Target, the gamma subunit of a bacterial sarcosine oxidase: MNQPRHDPSRHDPPRHDPLGHLALAAKRNDNTDSAGVTMRALPYRPSLILRGESDDTAFLEGCRKALGIDVPLAPGHVAGGDDFTALWLGPSEWLILGRNGRDRLAENLAGCHHALIDNGDGQQVIALSGARAGAVLSKLCPLDLGGPEMDPGRCARSVLAGIGVTIWRGDTGAFQMHVGRSFADYAWRIIADAGLEYGIVAILEDAGSDR

Starting nanobody: QVQLVESGGGSVQAGGSLRLSCAASGNTSEIYILGWFRQAPGKEREGVAALTIVDDATYYADSVKGRFTVSLDNAKNTVYLQMNSLKPEDTALYYCAASTNGWFSNVGREKSVSYWGQGTQVTVSA

In silico complex, binder last:
Amino acid sequence: MNQPRHDPSRHDPPRHDPLGHLALAAKRNDNTDSAGVTMRALPYRPSLILRGESDDTAFLEGCRKALGIDVPLAPGHVAGGDDFTALWLGPSEWLILGRNGRDRLAENLAGCHHALIDNGDGQQVIALSGARAGAVLSKLCPLDLGGPEMDPGRCARSVLAGIGVTIWRGDTGAFQMHVGRSFADYAWRIIADAGLEYGIVAILEDAGSDR
Amino acid sequence: QVQLVESGGGSVQAGGSLRLSCAASGNTSEIYILGWFRQAPGKEREGVAALTIVDDATYYADSVKGRFTVSLDNAKNTVYLQMNSLKPEDTALYYCAASTNGWFSNVGREKSVSYWGQGTQVTVSA
């Protein structure tokens, strides 16, 4: 899984926050009530791709033991617990968010048919919120963002202006876009551009250390 | 590890105000939700207010809505709880809490908390 993480013209594959070269002091815009859209670079969240047979009860039980949740079996559904979140990506494929998921899954799935693909530093999460967030994404993404398949709590794998993306609409209604780290700068810029007509505020988190 | 340090507790007469602060330090890069719990004498610890960094959505317990306001200063990694119109029943040990879980609907449950502060006492006299 390793991708370059900087300016596309400079292919340098370090493991770090792909938006670090755009780092600004993280702050809330005091006048965000006038903006139609707010975009945020969210903190890094450990993730991996889990594959296995959805009708294999030993696999499902092992997942439950490892994650403390039942992985979703219905298309586009998300299950969340105290430590982990599982997003359905396909009949035998899930995105698992949370720290230490690989070790726990490997331990509890020993003897079951499965695959774990490390998504470690390979994904950036961009949040988009506000009354016009759906309108902005509709310019870039073929999903029906106003339909029931993207109600709060749902997820889908799609494309964002030609870039592969997993979109999760969280339970507060904000869209969270998981994009490959090497495309994070591009994704950030095209979302910001698409939001210009609505008034967009861009916020980058900065905890005082290189992320 | 994340360290949460509360301050601003104290004694006040009913009808008064206090502002609690909670400074977060350490490996804060995974924190998605910051908030406050409280534990009154003889009662279970309960969620009071919280804020998610995803879209600044807030949560308030019914008993404090309209009186308490949670806010975040990202530049200082500090969450605040402004407590107005205080009542004797607000007397409690107040804890700062942080969660790495992105599910806002779990806010207010102790199980969803990843890190706790030491607590700061608020005492409201009649």

Residues are numbered sequentially along each chain, without an antibody numbering scheme. The structures and outcomes here come from computation, and none has been checked by experiment.

The site combines strands and loops. The nanobody's CDR1 meets the target's Leu42, Pro43, Arg45 and Arg99, while CDR2 lies against Arg40, Thr172 and Gln176. CDR3 reaches the target's Val78, Gly80, Asp82, Trp168 and Asp171. Each variant is compared with the working design, the best so far, and its mutations are kept only if it comes out ahead.

## Variant 1: positions 32 and 105

Phenylalanine goes in place of the binder's Tyr32, and glycine in place of Ser105. The tyrosine rests on the target's Leu42, Pro43 and Arg45 and hydrogen-bonds to the Pro43 backbone; the serine hydrogen-bonds to the target's Asp171.

The pair is predicted to bind far worse, with no reliable placement on the target. Each mutation removes a hydroxyl, and either loss could be responsible.

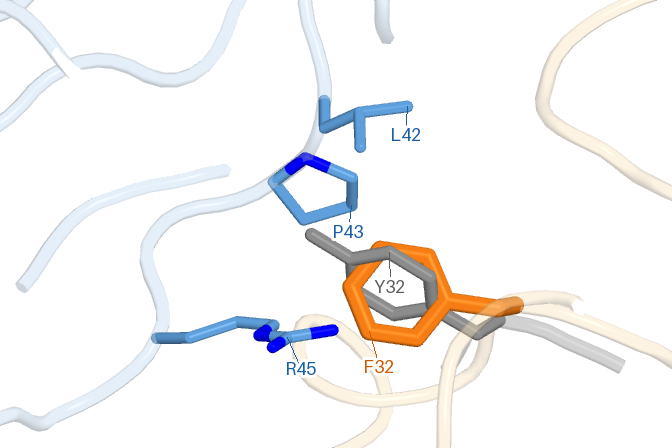
Phenylalanine in place of Tyr32 near the target's Leu42, Pro43 and Arg45, with the old side chain gray, the new one orange and target residues blue. Dashes in these pictures mark polar contacts in a single prediction; some don't hold up in repeat predictions, and the text doesn't count them.

## Variant 2: position 105

Arginine goes in place of the binder's Ser105, whose backbone and side chain both hydrogen-bond to the target's Asp171.

This is expected to help, and Arg105 joins the working design. It lies against Asp171 and forms a salt bridge, so complementary charge is a likely reason. Nearby, the binder's Trp103 gains a hydrogen bond to the target's Gly80 backbone, though Phe104 loses contact with the target's Thr172.

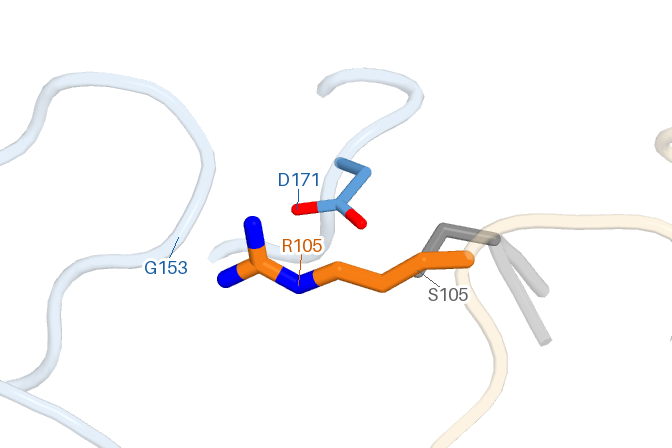
Arginine in place of Ser105, with the target's Gly153 and Asp171.

## Variant 3: positions 100 and 102

The binder takes tyrosine in place of Thr100 and leucine in place of Gly102. Both old residues only graze the target's Arg45, and the glycine also brushes its Trp168.

The variant is far superior by the score, and both mutations are carried forward. Tyr100 leans on the target's Arg99, while Leu102 nestles against Arg45, Leu97 and Trp168. The binder's Tyr32 and Trp103 gain hydrogen bonds to the target's Arg45 and Thr85, respectively, although Trp103 loses its bond to Gly80 and Arg105 eases away from Asp171. Filling underused space probably explains the gain, but the credit cannot be divided.

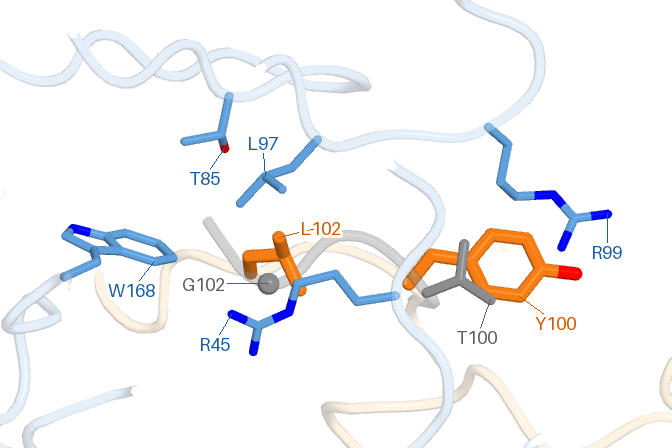
Tyrosine in place of Thr100 and leucine in place of Gly102, among the target's Arg45, Leu97, Arg99 and Trp168.

## Variant 4: positions 32 and 52

Tryptophan goes in place of the binder's Tyr32, and isoleucine in place of Thr52. The tyrosine now hydrogen-bonds to both Pro43 and Arg45 of the target; the threonine hardly reaches the target's Thr172.

Together they are predicted to destabilize the complex severely, and no dependable binding arrangement emerges. The larger ring may not fit the tyrosine's niche, though the isoleucine could also contribute.

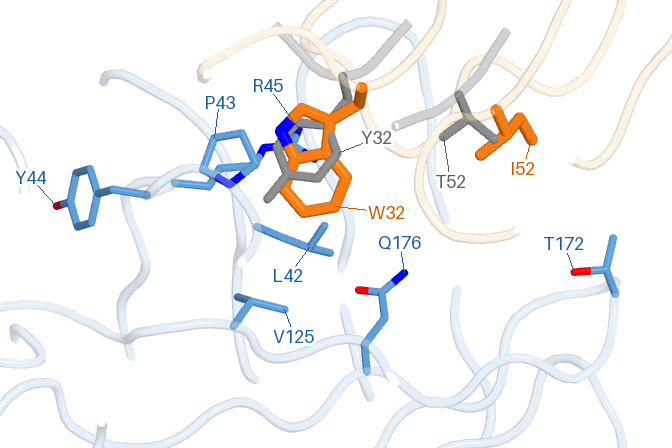
Tryptophan in place of Tyr32 and isoleucine in place of Thr52, with the target's Leu42, Pro43, Arg45 and Thr172.

## Variant 5: position 32

Aspartate goes in place of the binder's Tyr32, whose ring covers the target's Leu42, Pro43 and Arg45.

Predicted binding is far worse. Asp32 makes a salt bridge with Arg45 but leaves Leu42 and Pro43, and the nanobody shifts. A charge pair apparently cannot make up for the ring's packing and the hydroxyl's hydrogen bonds.

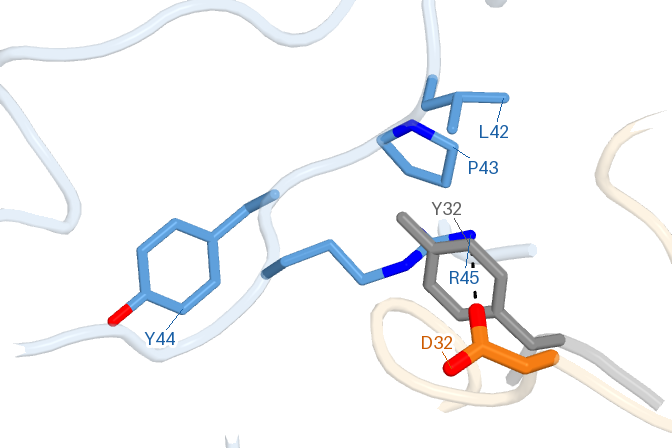
Aspartate in place of Tyr32, beside the target's Leu42, Pro43 and Arg45.

## Variant 6: positions 53 and 104

This variant has phenylalanine in place of the binder's Ile53 and tyrosine in place of Phe104. Ile53 sits on the target's Pro43. Phe104 again touches the target's Thr172, and its backbone hydrogen-bonds to Asp171.

The mutations are expected to hurt badly. The binder moves, Phe53 trades the Pro43 contact for a backbone hydrogen bond to the target's Arg40, and Tyr104 finds no lasting partner. Extra bulk at either position could be unseating the loops.

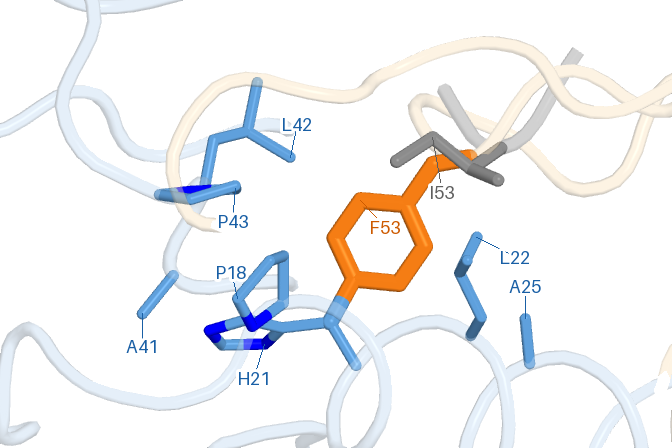
Phenylalanine in place of Ile53, with target residues including Ala41, Leu42 and Pro43.

## Variant 7: positions 55 and 100

The binder receives asparagine in place of Asp55 and aspartate in place of Tyr100. Asp55 hydrogen-bonds to the target's Thr172 and touches Ala174, while Tyr100 lies along the target's Arg99.

By the score, the result is far inferior. Asn55 only skims its former partners, and the binder shifts even though Asp100 forms a salt bridge with Arg99. The lost hydrogen bond and the lost ring are both plausible causes.

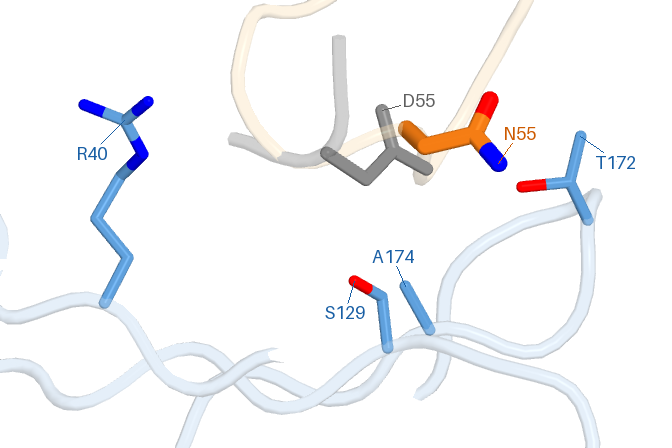
Asparagine in place of Asp55, near the target's Arg40, Thr172 and Ala174.

## Variant 8: position 32

Phenylalanine goes in place of the binder's Tyr32, this time alone. The tyrosine both packs against and hydrogen-bonds to the target's Pro43 and Arg45.

The nanobody is predicted to bind worse. The ring still covers the target's Leu42, Pro43 and Arg45, but both hydrogen bonds vanish. Since the penalty is smaller than with aspartate, the ring and the hydroxyl each seem to contribute.

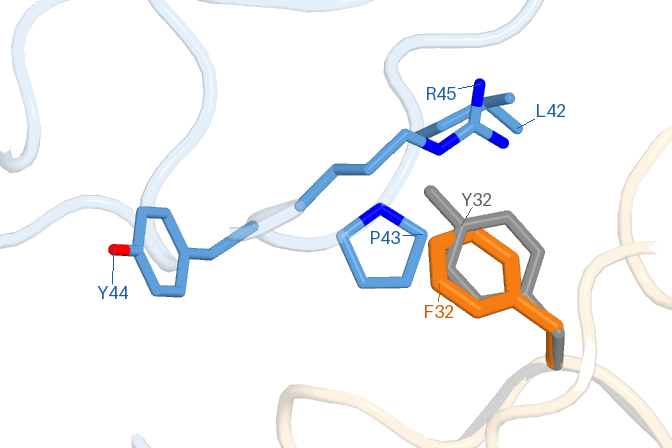
Phenylalanine in place of Tyr32, against the target's Leu42, Pro43, Tyr44 and Arg45.

## Variant 9: positions 54 and 102

Aspartate goes in place of the binder's Val54, and proline in place of Leu102. Val54 touches the target's Leu42 and Gln176, with a backbone hydrogen bond to Arg40. Leu102 contacts the target's Arg45, Leu97 and Trp168.

This is expected to hurt greatly, and the model cannot place the binder with confidence. A charge beside Leu42 may be costly, and proline may distort CDR3.

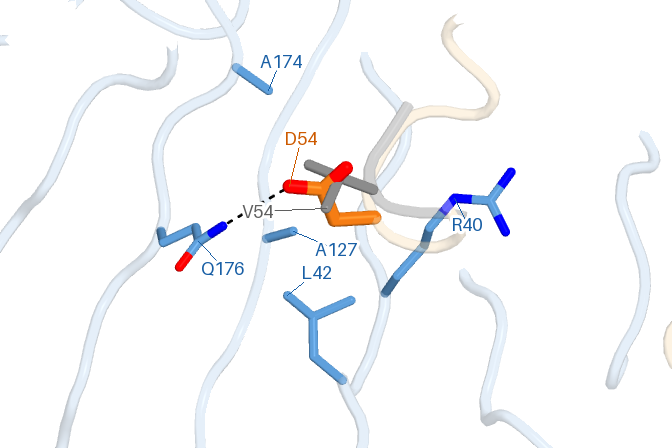
Aspartate in place of Val54, near the target's Arg40, Leu42 and Gln176.

## Variant 10: positions 52 and 103

Here the binder has serine in place of Thr52 and leucine in place of Trp103. Thr52 is only just within reach of the target's Thr172. Trp103 spans the target's Val78, Gly80, Thr85, Trp168 and Asp171, and hydrogen-bonds to Thr85.

The combination is predicted to destabilize the complex. Ser52 makes no stable contact, and Leu103 keeps only Gly80 and Trp168. Losing the broad indole ring is the likelier cause, though it is not tested alone.

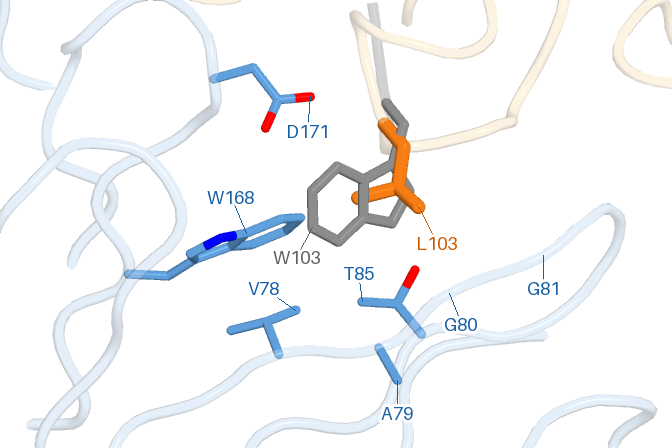
Leucine in place of Trp103, with the target's Val78, Gly80, Thr85, Trp168 and Asp171.

## Variant 11: positions 32 and 109

Isoleucine goes in place of the binder's Tyr32, and serine in place of Arg109. The tyrosine occupies the target's Leu42, Pro43 and Arg45 patch; the arginine forms a salt bridge with the target's Asp82.

The variant is far inferior by the score and has no convincing docked position. Giving up two separate anchors may be too much, but their shares are unknown.

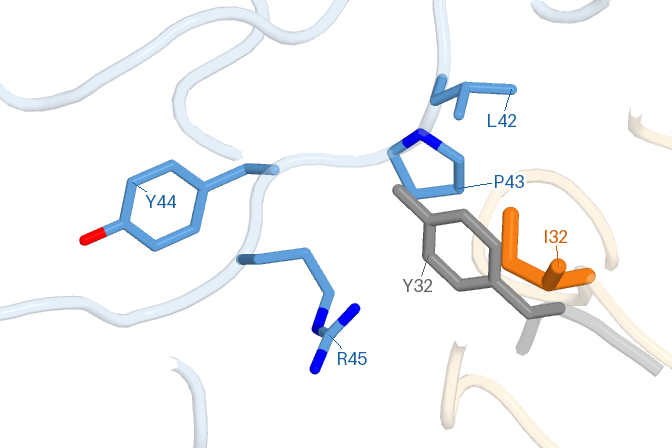
Isoleucine in place of Tyr32, near the target's Leu42, Pro43 and Arg45.

## Variant 12: positions 54 and 100

The mutations are isoleucine in place of the binder's Val54 and glutamate in place of Tyr100. Val54 meets the target's Arg40, Leu42 and Gln176, and Tyr100 rests on the target's Arg99.

A large drop in binding is predicted. The nanobody repositions, Ile54 retains only Leu42, and Glu100 pairs with Arg99. As in variant 7, an acid at position 100 accompanies weakened CDR1 contacts, hinting that the ring is more useful than the charge. Both variants carry a second mutation, however.

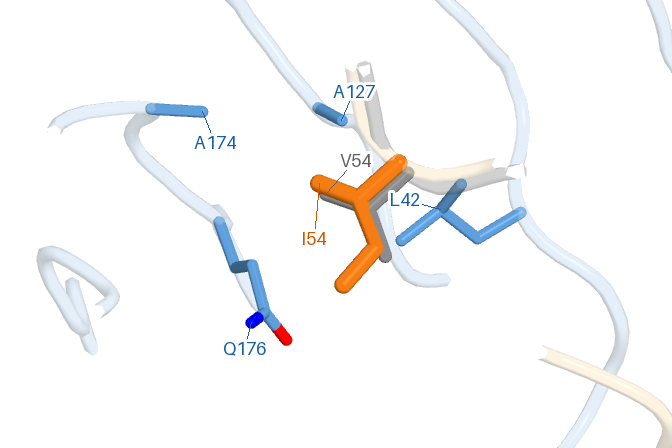
Isoleucine in place of Val54, with the target's Leu42, Ala127, Ala174 and Gln176.

## Variant 13: position 55

Tyrosine goes in place of the binder's Asp55, which hydrogen-bonds to the target's Thr172 and sits against Ala174.

This is expected to hurt a great deal. Tyr55 touches both residues and hydrogen-bonds to the target's Gln176, so the new contacts alone do not explain the result. The Thr172 bond is gone, though, and the binder's Ile53 leaves the target's Pro43. A small acid near the target's Arg40 may matter, which would also fit the asparagine variant.

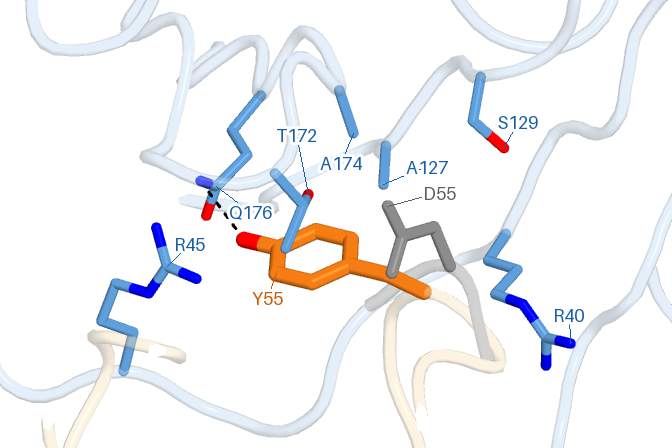
Tyrosine in place of Asp55, among the target's Arg40, Thr172, Ala174 and Gln176.

## Variant 14: position 104

The binder gets tyrosine in place of Phe104, which contacts the target's Thr172 and bonds to Asp171 through its backbone.

The added hydroxyl is predicted to destabilize the complex strongly. Tyr104 lies on the target's Gly170 and Asp171 and hydrogen-bonds to the Asp171 backbone, but the binder shifts and its Trp103 loses the bond to the target's Thr85. Accommodating the hydroxyl seems to pull CDR3 out of place.

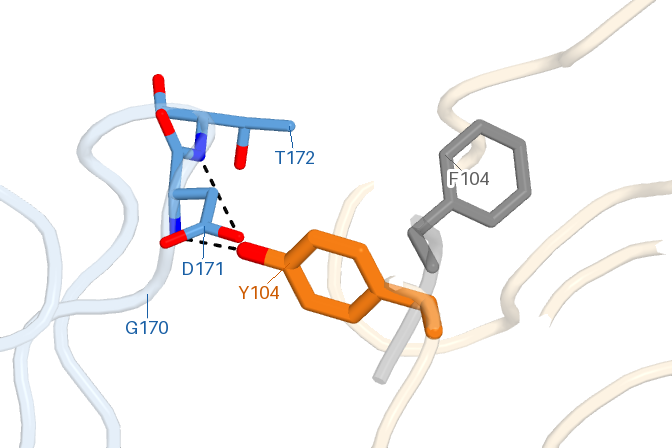
Tyrosine in place of Phe104, beside the target's Gly170, Asp171 and Thr172.

## Variant 15: positions 53 and 101

Tyrosine goes in place of both Ile53 and Asn101 of the binder. Ile53 touches the target's Pro43, and Asn101 hydrogen-bonds to the backbone of the target's Asp82.

The score rates this far inferior. Tyr53 turns to the target's Glu205, Tyr101 lies on Asp82 and Asp83 without the hydrogen bond, and the binder's Val54 loses the target's Arg40 and Leu42. Either ring may be too large.

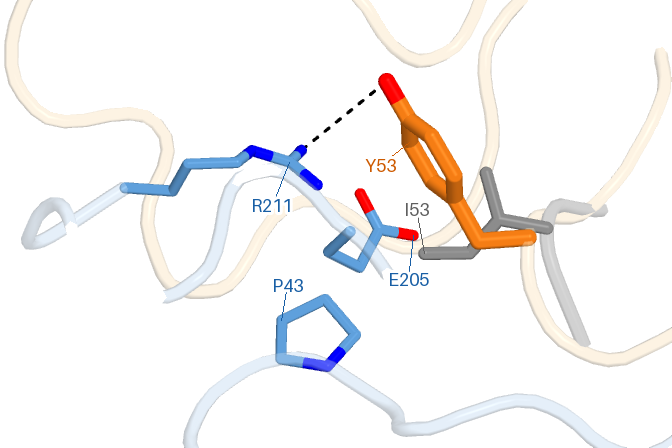
Tyrosine in place of Ile53, with the target's Pro43, Glu205 and Arg211.

## Variant 16: position 105

Glycine goes in place of the binder's Arg105, whose steady contact in the working design is a backbone hydrogen bond to the target's Asp171.

The variant is predicted to bind much worse. That bond survives, yet the nanobody moves, its Tyr32 loses the bond to the target's Arg45, and its Trp103 leaves the target's Val78. Glycine may make the loop too flexible, and it removes a positive charge near Asp171.

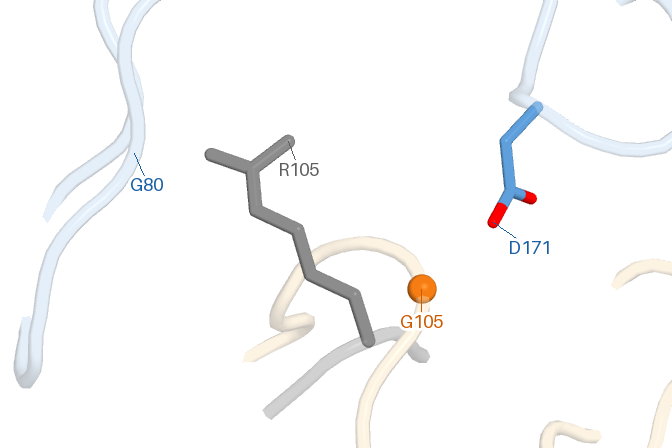
Glycine in place of Arg105, with the target's Gly80 and Asp171.

## Variant 17: position 104

Glycine goes in place of the binder's Phe104, which meets the target's Asp171 and Thr172.

The mutation is expected to hurt severely. Gly104 holds no consistent contact, and the binder's Trp103 loses the target's Thr85 and Asp171. Taken with the tyrosine result, this suggests that a plain phenyl ring helps position its neighbor. Arg105 regains its salt bridge to Asp171, evidently too little to compensate.

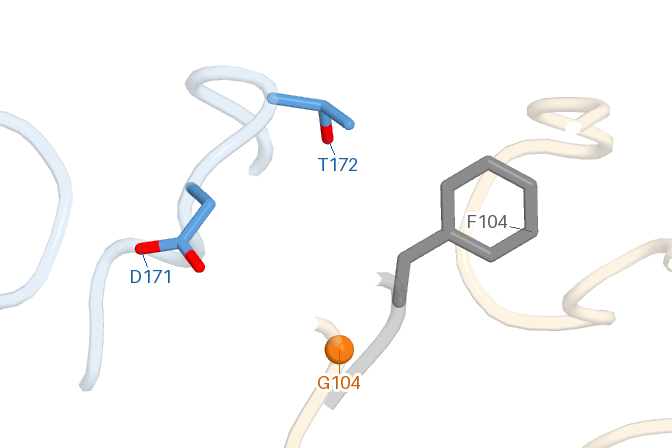
Glycine in place of Phe104, next to the target's Asp171 and Thr172.

## Variant 18: positions 32 and 53

The binder has isoleucine in place of Tyr32 and phenylalanine in place of Ile53. Both old residues touch the target's Pro43, and the tyrosine also reaches Leu42 and Arg45.

Binding is predicted to be far worse. Ile32 keeps only Pro43, while Phe53 leaves it and makes a backbone hydrogen bond to the target's Arg40. Swapping the aromatic and branched side chains probably spoils their fit around the proline.

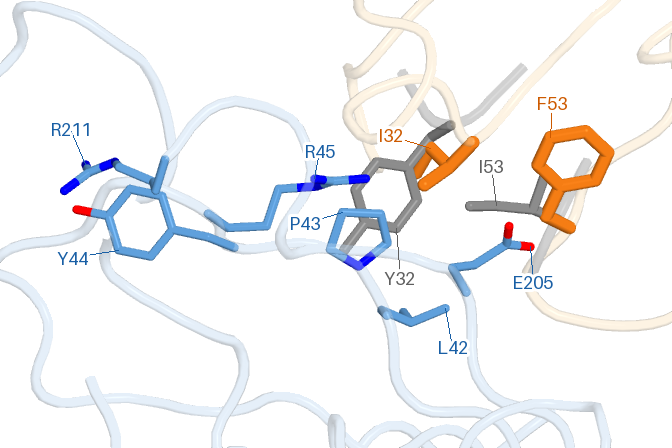
Isoleucine in place of Tyr32 and phenylalanine in place of Ile53, with the target's Leu42, Pro43, Arg45 and Glu205.

## What this target wants

The best design is variant 3, with Tyr100, Leu102 and Arg105, and it is predicted to bind far better than the starting nanobody.

Its sequence: QVQLVESGGGSVQAGGSLRLSCAASGNTSEIYILGWFRQAPGKEREGVAALTIVDDATYYADSVKGRFTVSLDNAKNTVYLQMNSLKPEDTALYYCAASYNLWFRNVGREKSVSYWGQGTQVTVSA

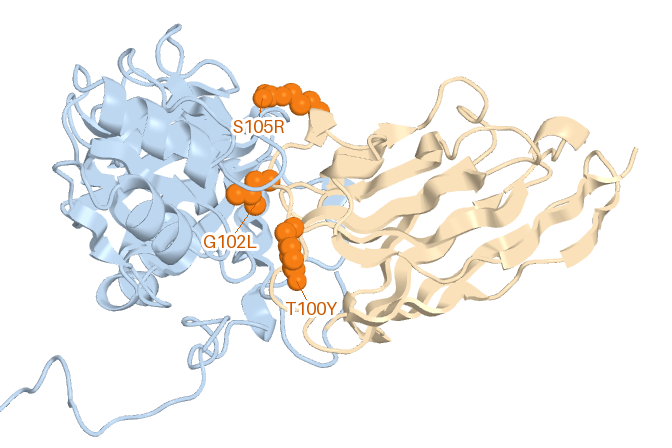
The final complex, with the target pale blue, the binder pale orange and the side chains that differ from the start as orange spheres.

The predictions favor a well-filled CDR3 interface. The binder's Tyr100 and Leu102, supported as a pair, cover the target's Arg99, Arg45, Leu97 and Trp168. Position 103 appears to suit tryptophan's broad surface and hydrogen bond, 104 phenylalanine, and 105 arginine beside the target's Asp171.

In CDR1, they favor tyrosine at 32, with its ring on the target's Leu42, Pro43 and Arg45 and its hydroxyl bonded. In CDR2, they favor aspartate at 55 and, less certainly, the compact hydrophobic Ile53 and Val54. The binder's Glu30, Asp56 and Arg109 form salt bridges with the target's Arg99, Arg40 and Asp82, respectively, and Asn101 bonds to the Asp82 backbone, though none of these is tested alone.

The predictions argue against glycine at 104 or 105, tyrosine at 55 or 104, and probably aromatic rings at 53. They also discourage trading a well-packed ring for an acid just because a target arginine is close: the salt bridge forms, but each such variant is predicted to bind far worse.